# Designing a helical minibinder against a Rhodothermus marinus protein

A glutamate stands out in this binding site, holding a negative charge among alanine, tyrosine, methionine and isoleucine side chains. It belongs to the target, a DNA polymerase beta domain protein region from Rhodothermus marinus.

Target sequence: MPVVDFEAIGRVLARDPNVLAGWVFGSAREGTVRPGGDLDIGVLVEDPHAWDALAELRACLQEATGVDAIDLVVLNEAHPFLQFEAISGREVWCRDRERTLDFVVYVARAYEDAMILLQRGLRMGAQECCRASLLRDGEITRGLCDFILQVA

The binder was a 93-residue miniprotein of two helices joined by a loop.

Starting binder sequence: GEALQKAIKRFAEAMEKYQKEAEKIQKLFEEFIEESKDISDEEYEELKKESAEKMKSDLEKLEKDREEPKKARKELKKAAKEELEEEKEEEEQ

Here is the predicted structure of the unmutated complex.
Amino acid sequence: MPVVDFEAIGRVLARDPNVLAGWVFGSAREGTVRPGGDLDIGVLVEDPHAWDALAELRACLQEATGVDAIDLVVLNEAHPFLQFEAISGREVWCRDRERTLDFVVYVARAYEDAMILLQRGLRMGAQECCRASLLRDGEITRGLCDFILQVA
Amino acid sequence: GEALQKAIKRFAEAMEKYQKEAEKIQKLFEEFIEESKDISDEEYEELKKESAEKMKSDLEKLEKDREEPKKARKELKKAAKEELEEEKEEEEQ
Repeated sequence: MPVVDFEAIGRVLARDPNVLAGWVFGSAREGTVRPGGDLDIGVLVEDPHAWDALAELRACLQEATGVDAIDLVVLNEAHPFLQFEAISGREVWCRDRERTLDFVVYVARAYEDAMILLQRGLRMGAQECCRASLLRDGEITRGLCDFILQVA
Repeated sequence: GEALQKAIKRFAEAMEKYQKEAEKIQKLFEEFIEESKDISDEEYEELKKESAEKMKSDLEKLEKDREEPKKARKELKKAAKEELEEEKEEEEQ
């Protein structure tokens, strides 16, 4: 299995002034990429819409690692679940420690908040499922769903 | 540094545990829906009582356990602040 060269990734990120920090996450954070697998790299950047610079960065990462399937994720506006997965991985570069630490603290809060909202959504989804079940399966199913969900 | 990495790991573990509890409740509800199909009224009333008791206890535990990820996040924030203060002190030397 190809070995991930974390130091080479860090050097590529260091050369791009748009990149503030970078992490290797997903299965590759352990140091190898499965044949045909993706190399997930998350970056915190100055300008998340610098499309030309981001495309060049991805190409440089492919060249430096020998991995064609680079999944370069711009973390600035990503979903909190993805942001948290990235910062929990292996940090390979950091240009501005204070801004990076501020981002990490922000992500932890955003991830916790998103999980709480997901749990509320599951409760509301269960209520809608009970209403649909009543229309299909009759009053008994609705009554049971309502009884169980009253604890929520 | 090492303190921050440990705090991130502890927070991740707390969040994973919380997520597993929430997924357990979702699975229990899905099982109840499936088991409630094509059963007698007597069986339905018994299933309802059993399911309500399981799910109620788990929901109460989930609400109570919400505090563990919050505590771990506050420790993470503290560790990040301490690392930044250490870096600033080194720059002043």

Each trial made one mutation in the current lead, meaning the best design up to that point, and was judged against it. All structures and changes in binding described here were computed, not measured.

## The patch from Arg97 to Glu112 of the target

Trial 1 made Arg73Glu in the binder's second helix, and it was computed to be unfavorable. Arg73 had rested against the target's Ala108, Arg109 and Glu112, forming a salt bridge with Glu112 despite the nearby positive charge of Arg109. The mutant could not be placed reliably on the target, so its contacts were unknown. Turning an attraction to Glu112 into a repulsion was a plausible cause, and arginine stayed.

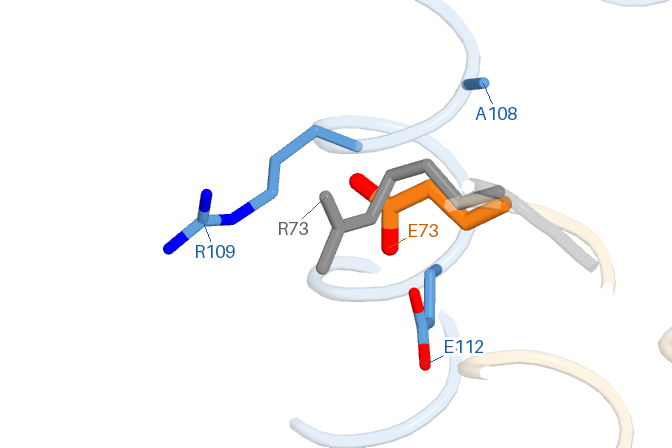
Arg73Glu, with the old side chain in gray, the new one in orange, and target residues Ala108, Arg109 and Glu112 in blue. Throughout, dashed lines are the polar contacts of just the one model drawn; the text goes by what most predictions agree on, which may be fewer bonds.

In trial 2, Lys70Asp, about one turn earlier in that helix, was computed to be neutral. Lysine had only grazed the target's Glu112, while aspartate put a like charge near it. Binder Phe11 gained contact with target Glu112, and binder Phe29 with target Leu144, which may have offset any repulsion. The starting design remained the current lead.

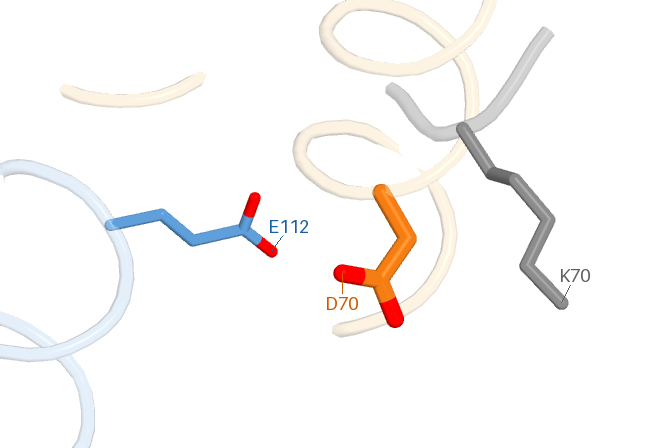
Lys70Asp beside the target's Glu112.

Leu4Val, near the start of the first helix, was computed to be favorable in trial 3. Leucine had brushed the target's Arg97 and Leu101, whereas the shorter, branched valine settled against Leu101, suggesting a better hydrophobic fit. Packing also changed along the second helix: binder Leu76, for example, traded target Val105 for Val104. Val4 was carried forward.

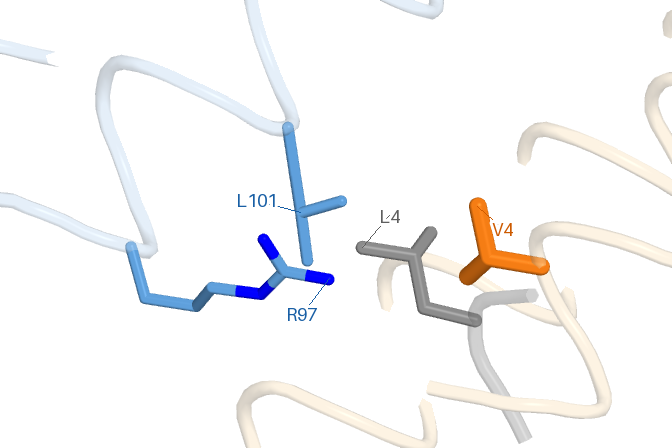
Leu4Val with target residues Arg97 and Leu101.

Trial 4 tested Arg73Lys, which was computed to be strongly unfavorable. In the current lead, arginine lay against the target's Ala108 and Arg109 and paired with Glu112; with lysine, no dependable binding arrangement emerged. Positive charge alone was apparently not enough, perhaps because lysine lacks the reach and hydrogen-bonding geometry of arginine's guanidinium group. The mutation was dropped.

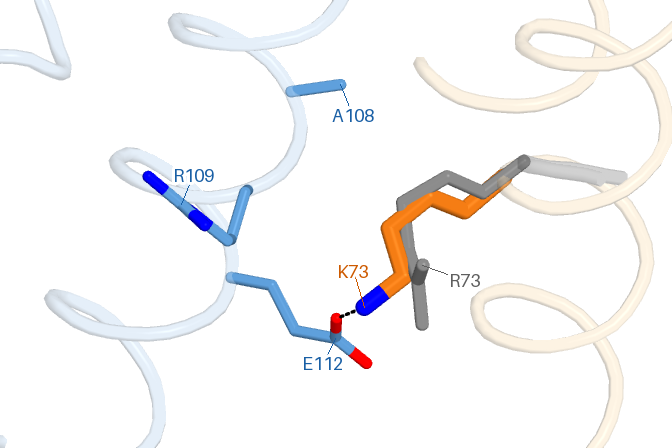
Arg73Lys facing the target's Ala108, Arg109 and Glu112.

## Along the binder's second helix

In trial 5, Leu59Phe was computed to be neutral and was not kept. Leucine had touched Phe147 and Val151 near the target's C-terminus, while phenylalanine touched only Phe147. The larger aromatic side chain seemed to offer no net advantage.

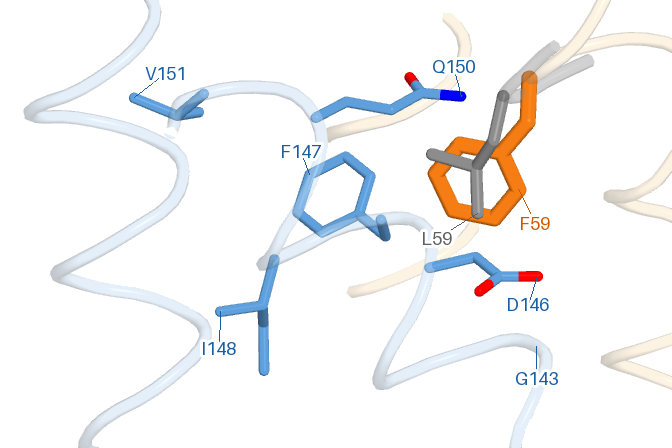
Leu59Phe with target residues including Phe147, Ile148 and Val151.

Arg73Met, in trial 6, was computed to be unfavorable. Methionine preserved the packing against the target's Ala108 and Arg109 but could not form the salt bridge to Glu112, and binder Lys77 now sat near the like charge of Arg109. Taken with the glutamate and lysine results, this suggested that the position needed both arginine's charge and its shape. Arg73 was retained.

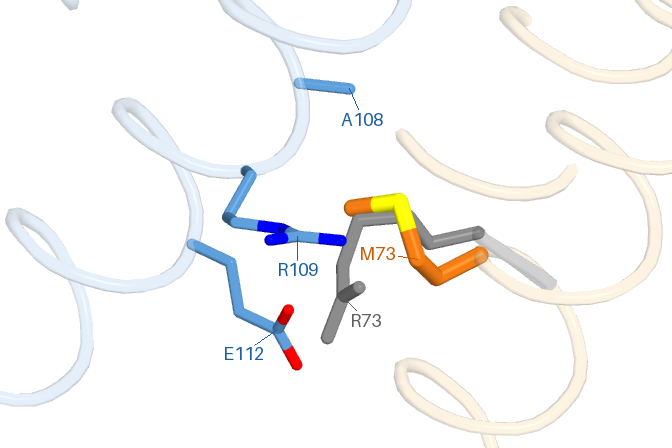
Arg73Met alongside target residues Ala108, Arg109 and Glu112.

## The target's Arg123 and C-terminal segment

Trial 7 introduced Phe29Gln in the first helix, and it was computed to be favorable. Phenylalanine had packed against the target's Ala126, Leu144 and Ile148, while glutamine made only glancing contact with Arg123, Ala126 and Ile148. Local packing therefore did not explain the gain. Elsewhere, binder Tyr18, Pro69 and Leu76 picked up target Ile116, Glu112 and Val105, respectively, so replacing the ring may have let the helices seat better. Gln29 joined Val4 in the current lead.

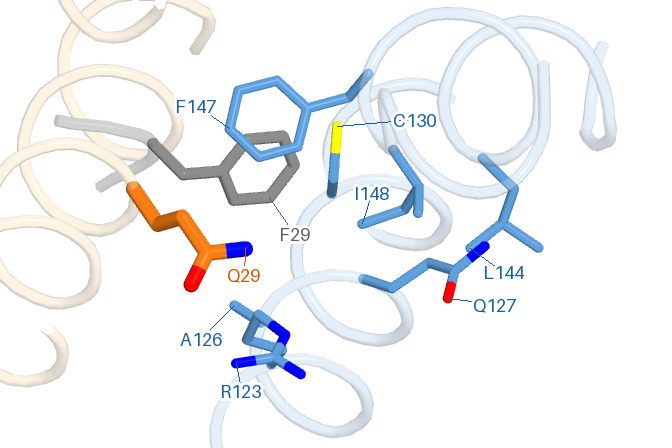
Phe29Gln among target residues including Arg123, Ala126, Leu144 and Ile148.

Tyr44Phe, early in the second helix, was computed to be neutral in trial 8. Tyrosine had leaned on the target's Gly143; without its hydroxyl, the ring met Leu134 and Ile140 instead. The exchange appeared roughly even, and tyrosine stayed.

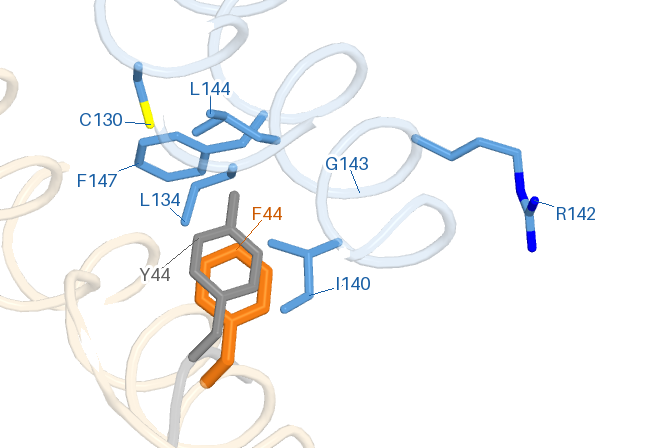
Tyr44Phe with target residues including Leu134, Ile140 and Gly143.

Trial 9 repeated Leu59Phe, now with Gln29 present, and it was again computed to be neutral. Leu59 had no consistent target partner in this background, whereas phenylalanine reached Gln150 and Val151. Binder Ile39 and Tyr44 also gained hydrogen bonds to target Arg142. These additions did not translate into better predicted binding, and the mutation was set aside.

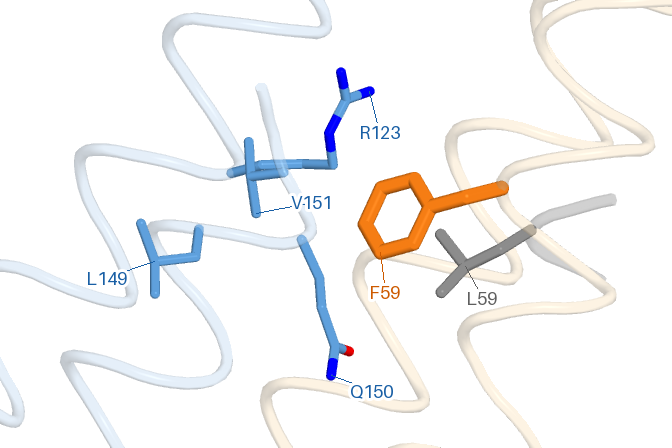
Leu59Phe near the target's Arg123, Leu149, Gln150 and Val151.

In trial 10, Gln29Ile was computed to be unfavorable. Isoleucine replaced glutamine's light contacts with packing against the target's Ala126, but the binder shifted, and its Tyr18, Pro69 and Leu76 lost the contacts gained in trial 7. As with phenylalanine, a hydrophobic side chain here seemed to buy local packing at the expense of the wider interface. Glutamine was kept.

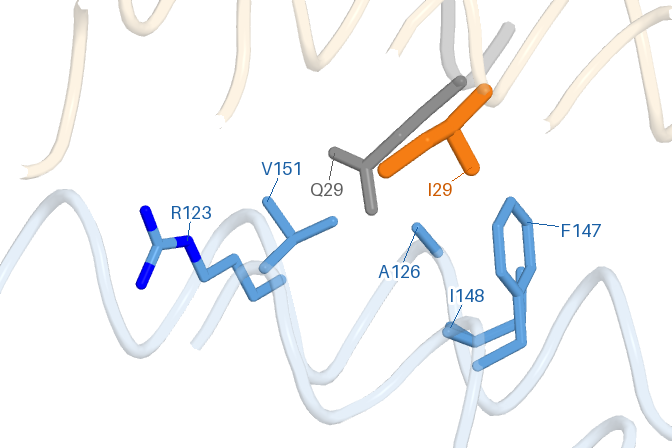
Gln29Ile with target residues including Arg123, Ala126 and Ile148.

Asp41Glu, near the beginning of the second helix, was computed to be neutral in trial 11. Neither acid held a lasting contact with the target, so the extra methylene probably had little to act on. Binder Leu76 lost touch with target Val105 at no evident cost, and the current lead was unchanged.

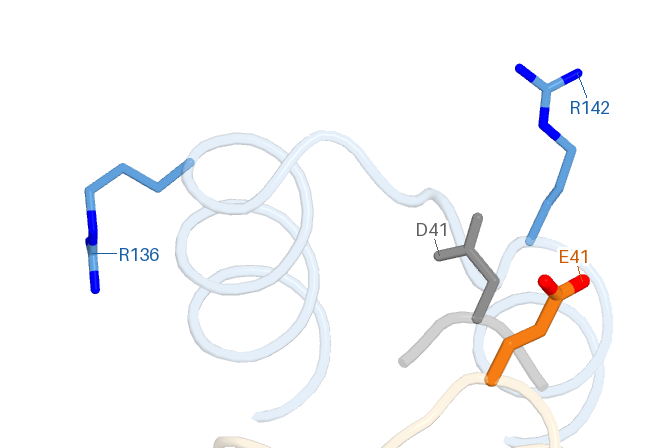
Asp41Glu with the target's Arg136 and Arg142.

Trial 12 made Gln29Glu, which was computed to be neutral. Glutamate formed a salt bridge with the target's Arg123, which glutamine had only skimmed, and binder Ile33 gained contact with target Leu144. The cost of taking a charged group partly out of water may have cancelled the attraction. The mutation was not adopted.

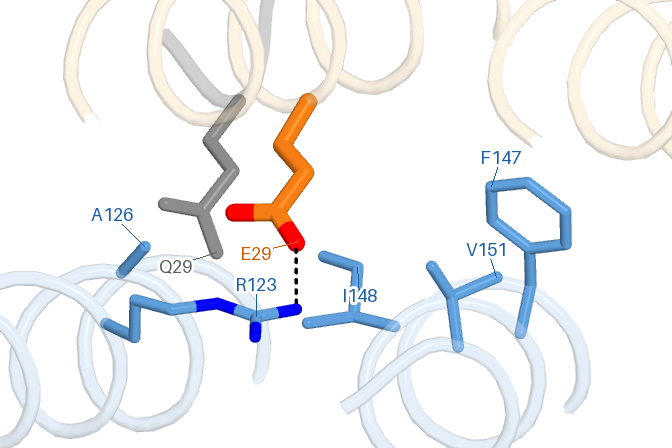
Gln29Glu beside target residues including Arg123 and Ala126.

In trial 13, Leu59Met was computed to be favorable. Where leucine had lacked a stable partner, methionine lay against the target's Arg123, plausibly because its longer, flexible chain could reach arginine's hydrocarbon stem. Around the binder's loop, the backbones of Ser36 and Ile39 gained hydrogen bonds to target Arg142, and binder Tyr44 bonded to that residue's backbone. Similar bonds had appeared in trial 9 without benefit, so they were unlikely to be the whole explanation. Met59 entered the current lead.

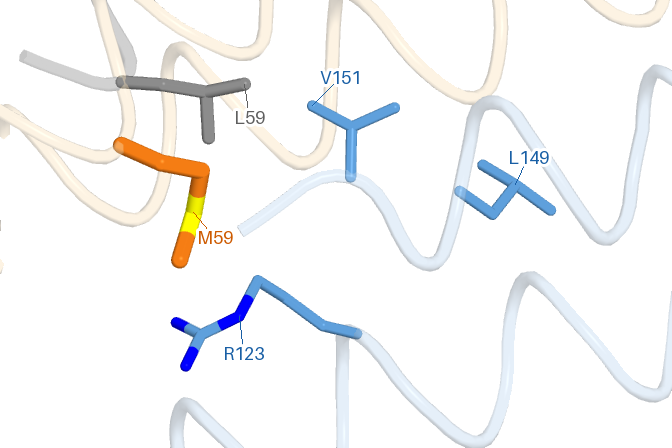
Leu59Met with the target's Arg123, Leu149 and Val151.

## Along the binder's first helix

Gln19Met was computed to be unfavorable in trial 14 and was discarded. Both side chains rested on the target's Met115, so the more hydrophobic one found no new partner. Farther along the helix, binder Gln29 lost its packing against target Ala126. That loss may have contributed, but the contacts at position 19 gave no clear reason.

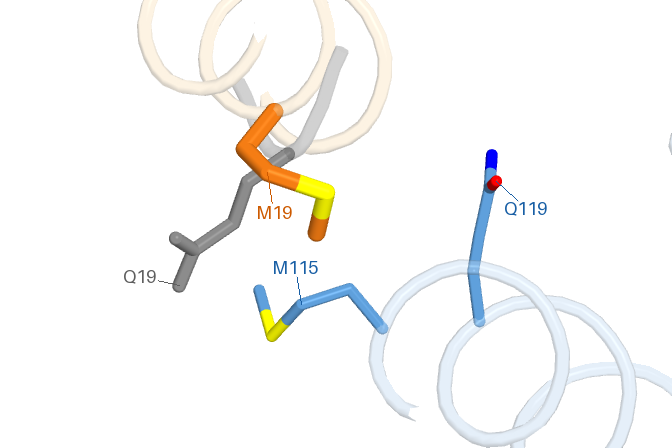
Gln19Met next to target residues Met115 and Gln119.

Trial 15 tested Gln29Lys, and it was computed to be unfavorable. In the current lead, glutamine now packed against the target's Arg123, Ala126 and Leu149. Lysine instead brought a positive charge close to Arg123. Binder Ile33 also moved from target Cys130 to Leu144, and binder Ser36 lost its bond to target Arg142. Repulsion was a likely cause, given that glutamate had been tolerated here, and Gln29 remained.

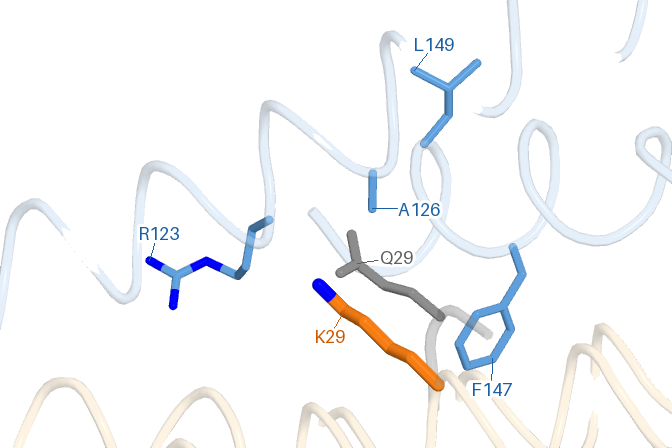
Gln29Lys with the target's Arg123, Ala126, Phe147 and Leu149.

In trial 16, Ser36Gln, at the loop end of the first helix, was computed to be neutral. Serine's backbone hydrogen bond to the target's Arg142 gave way to glutamine packing against Leu144. Arg142 also lost its hydrogen bonds with binder Ile39 and Tyr44 and its salt bridge with binder Asp41. Either the new packing compensated or this polar network contributed little. Serine was retained.

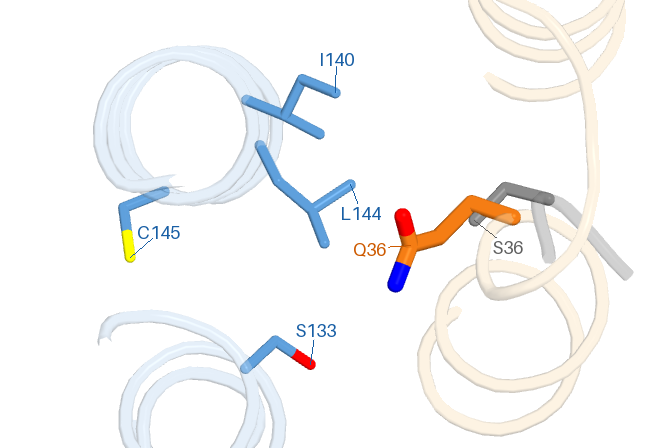
Ser36Gln among target residues Ser133, Ile140, Leu144 and Cys145.

## The interface as a whole

The best design combined Leu4Val, Phe29Gln and Leu59Met. Together they were computed to be strongly favorable relative to the start, and the interface was predicted with confidence.

Final binder sequence: GEAVQKAIKRFAEAMEKYQKEAEKIQKLQEEFIEESKDISDEEYEELKKESAEKMKSDMEKLEKDREEPKKARKELKKAAKEELEEEKEEEEQ

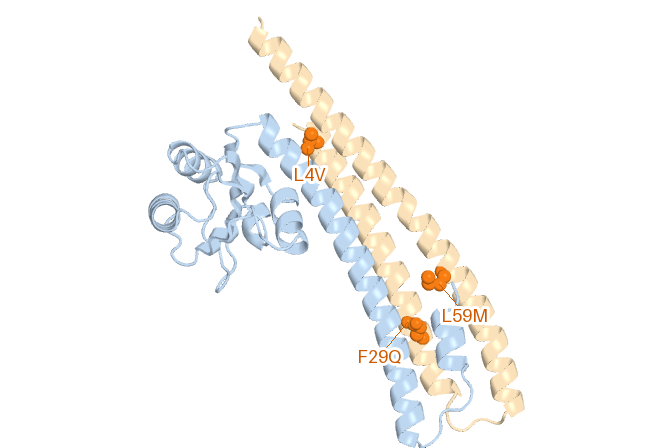
The final complex, with the target in pale blue, the binder in pale orange, and the side chains of Val4, Gln29 and Met59 as orange spheres.

The modelled interface rested on a hydrophobic stripe, where binder Ile8, Phe11, Met15 and Tyr18 covered target residues including Phe84, Val104, Tyr111 and Met115. Binder Leu76, Ala80 and Leu84 lay over the region of target Leu101 and Val105. These binder positions were never mutated, so their importance was inferred from contacts alone.

Among the binder positions tested, the predictions favored arginine at 73 to pair with target Glu112, a compact valine at 4 against target Leu101, and a flexible methionine at 59 beside target Arg123. At 29 they favored a polar side chain without positive charge, with glutamine and glutamate about equal. They argued against glutamate, methionine and especially lysine at 73, against phenylalanine, isoleucine or lysine at 29, and against methionine at 19. Extra polar contacts with target Arg142 did not reliably improve predicted binding.